Designing a helical minibinder against an Edwardsiella DUF861 protein

The site on this DUF861 domain-containing protein from Edwardsiella posed a mixed chemical problem: its strands displayed aliphatic and aromatic side chains among polar and charged ones. A binder had to shield the greasy groups from water without stranding the polar ones.

Target sequence: MKILFLAWTTALFSLTGQAYAAPTSAEPLAILDKARSDMTLAQLDDWGDLSQLQATLLDGDGKIYGKYLINDPARRVDAGYFAVKQNKFSMTFPFSELATVLQGSVTLTNSATGERKTYHPGDSWIIRKGTPIVWETHSAEFVKYYFKVE

Starting binder, 74 residues in three helices: SSEDSMVQVAIQLIKQVMKNIAKEAKENGDPELQEEYLEILLEFFYAAADMSDGDPEGVEAMLRMLRNFGESLQ

Backbone model:
Amino acid sequence: MKILFLAWTTALFSLTGQAYAAPTSAEPLAILDKARSDMTLAQLDDWGDLSQLQATLLDGDGKIYGKYLINDPARRVDAGYFAVKQNKFSMTFPFSELATVLQGSVTLTNSATGERKTYHPGDSWIIRKGTPIVWETHSAEFVKYYFKVE
Amino acid sequence: SSEDSMVQVAIQLIKQVMKNIAKEAKENGDPELQEEYLEILLEFFYAAADMSDGDPEGVEAMLRMLRNFGESLQ
């Protein structure tokens, strides 16, 4: 922990050179939170079939919906909104992902460890690239706000 | 500009996830989970820094998030 923590703080110092004096207000986060609470599946674009995620459909229609806020293939990053209807699928994540649930609920099972957790609006996850996940949406619609790095 | 908006989206997502993960790590009392999360989060911080192209406002927000996260792990 101490060595990794030191490397972490040193790397960020390299980006800026100096630590800042005091944090600013969380005003941008509050604005973003409000905007995200209003996003629904009907407002998203048809992204086709979940097979594009190298996923295996287990139940449901396999349709995915979304809208990019960041789409940068050169940097291999994207972020935005992702939605599904009631669906079950398995996939090994080909990217690392941060996500926060906006609508509905989902259970994620890590097939390698057996760890299983159900996420509700406001809950977040972090998933490392290469993690085998079973995804099970319990609600009629599910929407998340995500950032992924491939 | 749109690039500033992209960096703000990335920063907001990282900050939101860090808050929730810090809360979970505290509740579970699992320091090994904290170390694992730090390794993964570096990948996202470097991606956000790359998108900011060294912009001081974006870097300041990332440093603030790192400091808050480090404090939440102690």

All structures and outcomes here are computational predictions, plausible but not measured. Each mutant was built from, and compared with, the best design so far, called the reference. Edits always name binder residues, and target residues are marked as such.

The first mutant combined A47L in helix 2 with E60K in helix 3. A47 had grazed target V77, F147 and V149, and E60 had grazed target Y20. The pair ranked far worse, and no reliable binding geometry emerged. Leucine may have been too bulky for the space over the strands, although the charge reversal could also have contributed.

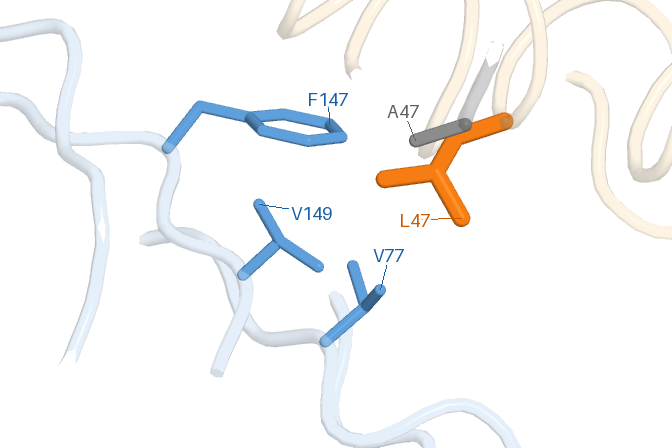
A47L beside target V77, F147 and V149, with the old side chain gray, the new one orange and target residues blue. In every panel, a dashed line is a polar contact in that particular model; the description keeps to bonds found in a majority of the models.

F45W and L66I came next. F45, in helix 2, had no consistent target partner, while L66, in helix 3, rested on target L12. This mutant ranked worse. The binder sat differently, with I66 just reaching target L98 and W45 still unengaged. Altered packing among the binder's own helices was one possible cause.

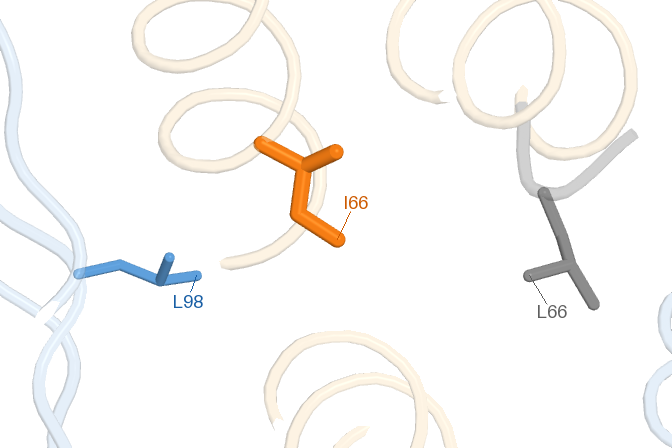
L66I near target L98, with the old binder superimposed on the new pose.

K15R in helix 1 and G70K in helix 3 changed two residues without lasting target contacts. Together they were predicted to be beneficial, and the mutant became the reference. The binder shifted, yet neither new side chain engaged the target. Contacts did not explain the gain, though replacing glycine may have steadied the helix.

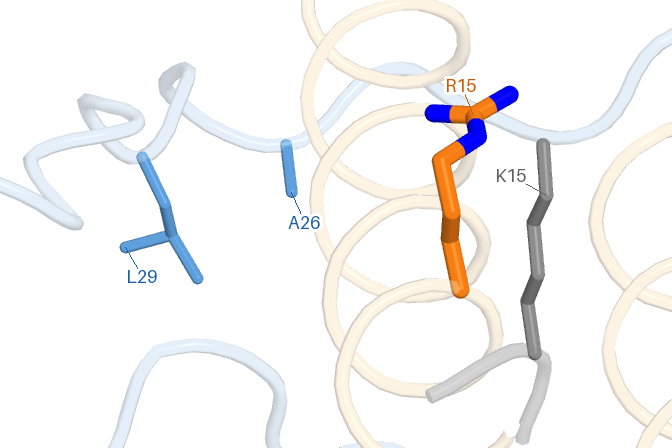
K15R with target A26 and L29.

V9R was paired with L63E. V9, in helix 1, had packed against target L69 and I70, while L63, in helix 3, had brushed target L12 and L15. The predicted effect was strongly deleterious, leaving the binder without a dependable placement. A long, charged arginine plausibly suited the aliphatic patch poorly, but it was not tested alone.

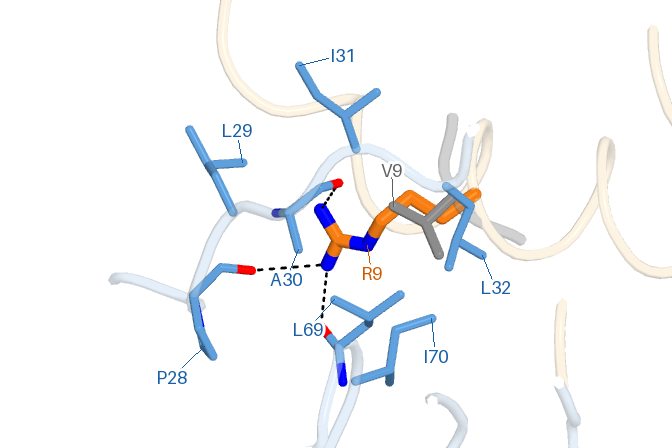
V9R among target L29, I31, L32, L69 and I70.

Helix 2 then received E36A, L41I, E43R and F45Y. E36 had skimmed target R128, L41 had covered target L98 and I126, and E43 had hydrogen-bonded to target S96 while touching target V149. F45 had no regular partner. The combination ranked far worse and gave no convincing complex. Losing the glutamate's hydrogen bond or putting a beta-branched residue at 41 might have been responsible.

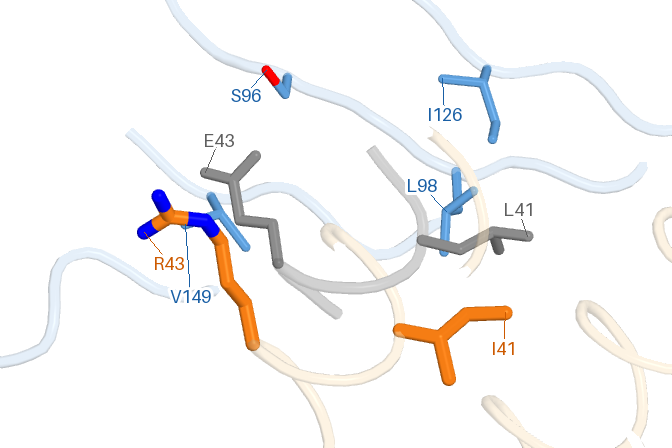
E43R and L41I with target S96, L98, I126 and V149.

In the same helix, I40L accompanied Y46E. I40 had lain against target I126 and R128, whereas Y46 had no stable contact. This mutant ranked better, and both edits were kept. L40 retained the same partners as the binder shifted. V17 gained target A99 and F44 gained target I126, while L41 lost target L98. Leucine's shape may have let the helix settle more comfortably, though Y46E could equally have mattered.

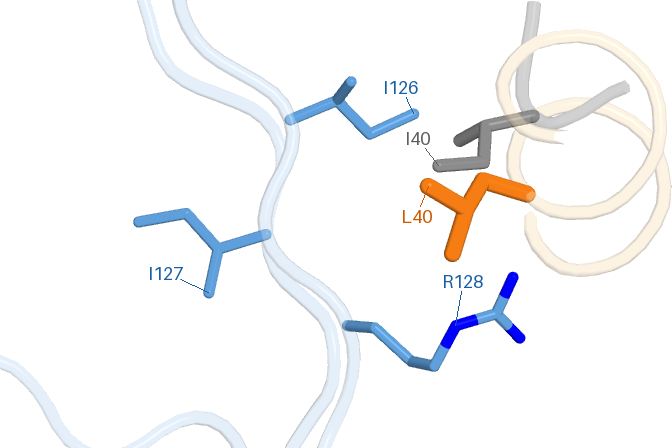
I40L beside target I126, I127 and R128.

A10W and V17I enlarged two residues of helix 1. A10 had touched target F147, and V17 had touched target L98, A99 and S124. The edits were predicted to be highly deleterious. W10 reached target I70 and F147, and I17 met target L98 and Y145. The helix found new contacts with target L32 and R36, but V9, L13 and Q16 lost target L69, Y146 and T100, respectively. The added bulk probably displaced it.

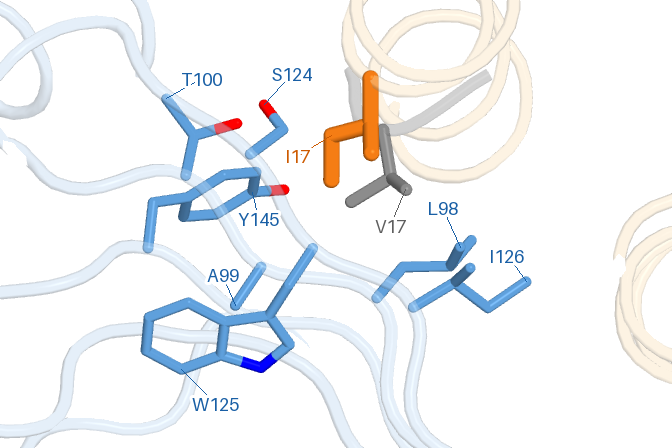
V17I with target L98, A99, S124 and Y145.

Another mutant carried A10K, R15A, N20G and K70L. A10 had faced target F147, and N20 had hydrogen-bonded to target S124 and the backbone of target G122. R15 and K70 lacked steady partners. The mutant ranked far worse, with no trustworthy placement. Likely costs included a charge beside a hydrophobic surface and the removal of the asparagine's hydrogen-bonding amide.

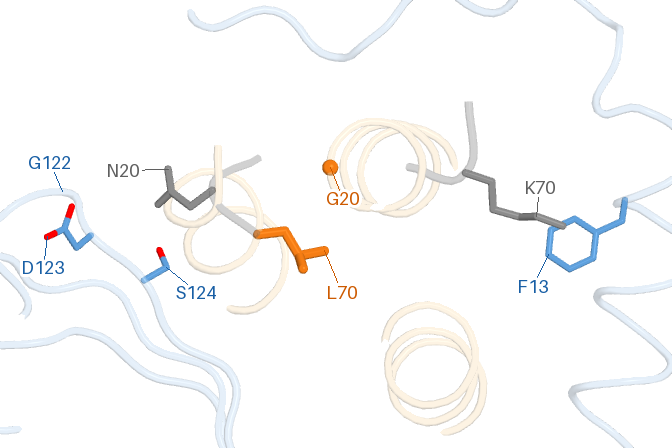
N20G and K70L with target F13, G122, D123 and S124.

L42V, F44L, L63F and N68K were tried together. F44 had spanned target S96, E97, L98, I126, F147 and V149. L42 and L63 had only grazed target T9, and N68 had no persistent contact. The set was predicted to be severely deleterious, and the binder's position became uncertain. Leucine perhaps could not cover the surface that the phenyl ring had occupied.

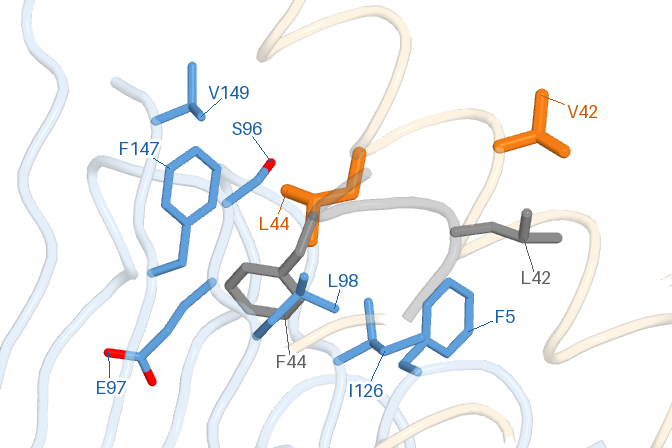
F44L and L42V with target F5, S96, L98, I126, F147 and V149.

The next edits were V17L, E43S, F45L and R67N. V17 had nestled against target L98, A99 and S124, and E43 had hydrogen-bonded to target S96. Neither F45 nor R67 held the target. The mutant ranked far below the reference and could not be placed reliably. Leucine may have crowded position 17, and serine may have been too short to reach target S96.

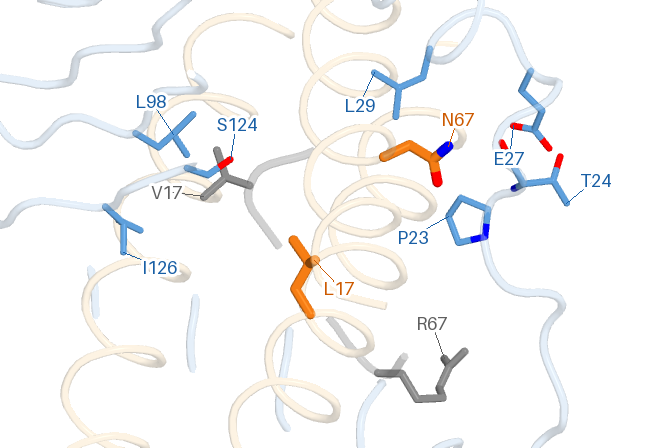
V17L and R67N with target P23, E27, L98, S124 and I126.

F44L returned, now with Q12E. Q12 had lightly touched target L29 and L32, while F44 had covered the patch around target L98 and F147. This pair ranked far worse and yielded no well-defined complex. Two poor results sharing F44L suggested that the ring mattered, although neither isolated it.

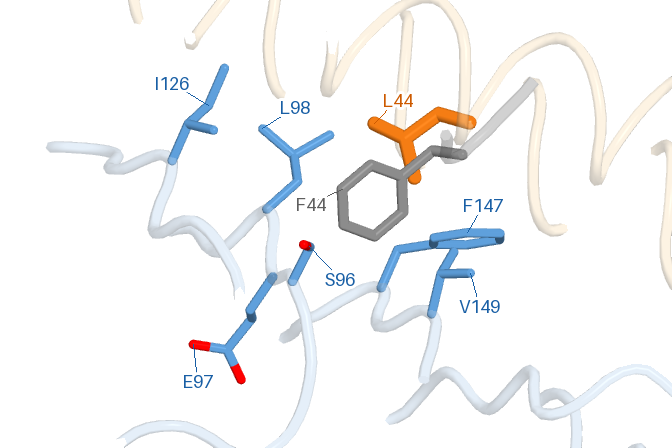
F44L over target S96, E97, L98, I126, F147 and V149.

L40D and F44Y altered the leucine lying on target I126 and R128 and that same phenylalanine. They were predicted to be strongly deleterious, and no clear binding mode remained. Aspartate might in principle have paired with target R128, but burying its charge, or the tyrosine hydroxyl, against nonpolar groups was probably costly.

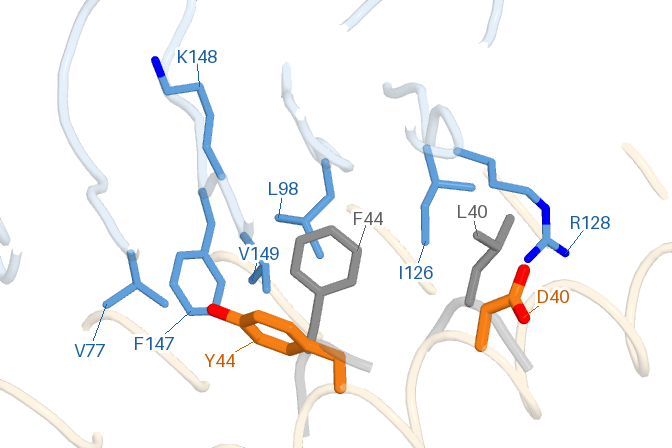
F44Y and L40D with target L98, I126, R128, F147 and V149.

M51Q in helix 2 was combined with D53Y in the following loop. M51 had contacted target I70, R75, V77 and F147, and D53 had formed a salt bridge with target R75. The ranking was far worse, with the binder's placement unresolved. The edits presumably sacrificed hydrophobic packing and charge pairing at once.

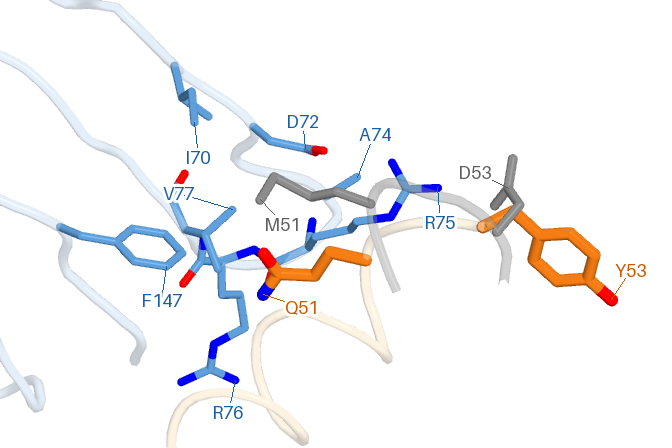
M51Q and D53Y near target I70, R75, V77 and F147.

E36A was then tried with L40H. E36 had just reached target R128, and L40 had leaned on target I126 and R128. The mutant ranked far worse. H40 kept those partners and A36 had none. As the binder moved, I14 and L41 gained target L98, V17 traded target A99 and S124 for target I126, and E39 lost its salt bridge to target R128. Histidine's polar ring may have fitted less well than leucine despite having the same neighbors.

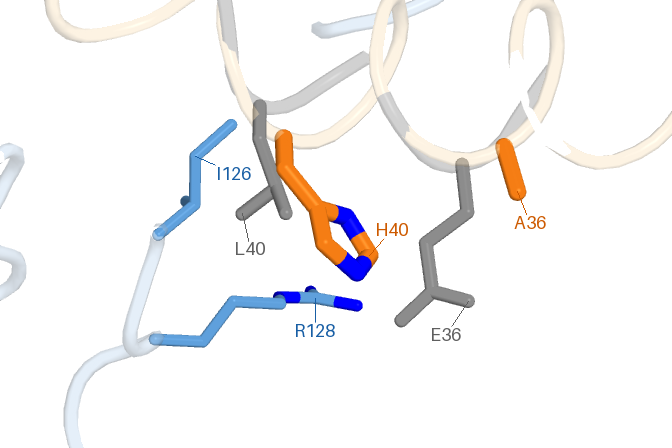
L40H and E36A beside target I126 and R128.

E3R, in helix 1, came with L63E. E3 had no regular contact, and L63 had brushed target T9. These edits were predicted to be beneficial and entered the reference. E63 had no steady partner, and R3 lay near target R75, a normally repulsive pairing. The binder shifted, so that L13 lost target Y146 while Q12 met target K34 and A35, hydrogen-bonding to the latter's backbone. Those gains may have outweighed the costs. Tolerance of L63E here also cast suspicion on V9R in the earlier pair.

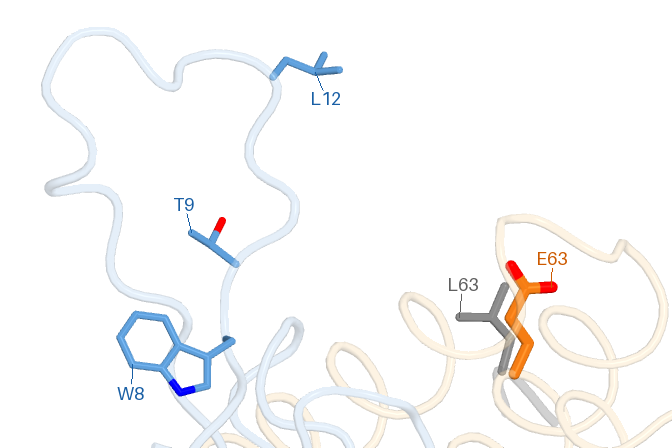
L63E with target W8, T9 and L12.

L42E, A48V, A49I and N68E changed positions that had no consistent target contacts in the reference. The mutant ranked better and was carried forward. V48 now touched target F147 and I14 gained target L98, while the other new side chains stayed unengaged. Valine may have extended the hydrophobic interface, though its share could not be separated.

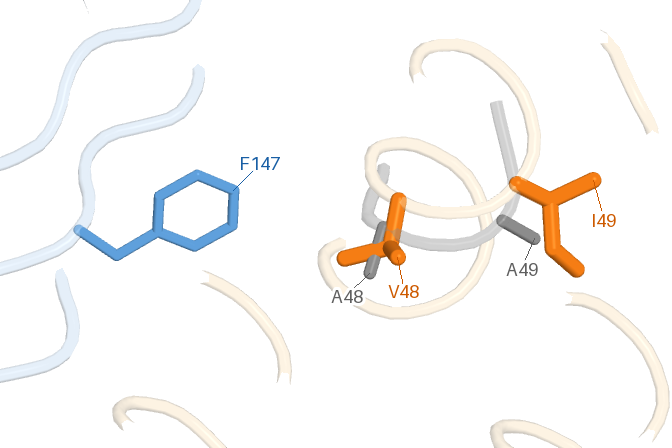
A48V and A49I with target F147.

That mutant was the best design overall. It ranked far better than the start, had a confidently predicted interface, and carried E3R, K15R, I40L, L42E, Y46E, A48V, A49I, L63E, N68E and G70K.

Final binder: SSRDSMVQVAIQLIRQVMKNIAKEAKENGDPELQEEYLELLEEFFEAVIDMSDGDPEGVEAMERMLREFKESLQ

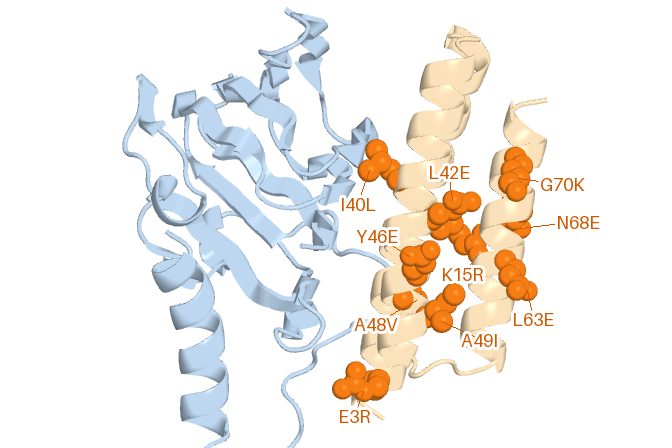
The final complex, with the target pale blue, the binder pale orange and side chains that differ from the start as orange spheres.

For this target, the predictions favored a closely fitted hydrophobic face on helices 1 and 2. At its center was phenylalanine at 44, over target L98, I126, F147 and V149. Around it they favored leucine at 40, compact side chains at 10, 17 and 47, and nonpolar ones at 9, 41, 48 and 51. Polar residues completed the modelled interface: N20 and E43 hydrogen-bonded to target S124 and S96, respectively, E24 paired with target K117, E39 with target R128, and D50 and D53 with target R75.

The predictions disfavored mutants that enlarged the compact residues, replaced F44, put polar or charged groups at 9, 10, 40 or 51, or removed the polar contacts at 20, 43 or 53. Because edits always came in groups, these preferences remained inferences. Gains came mostly from changing residues outside the established interface while preserving the chemistry of its core.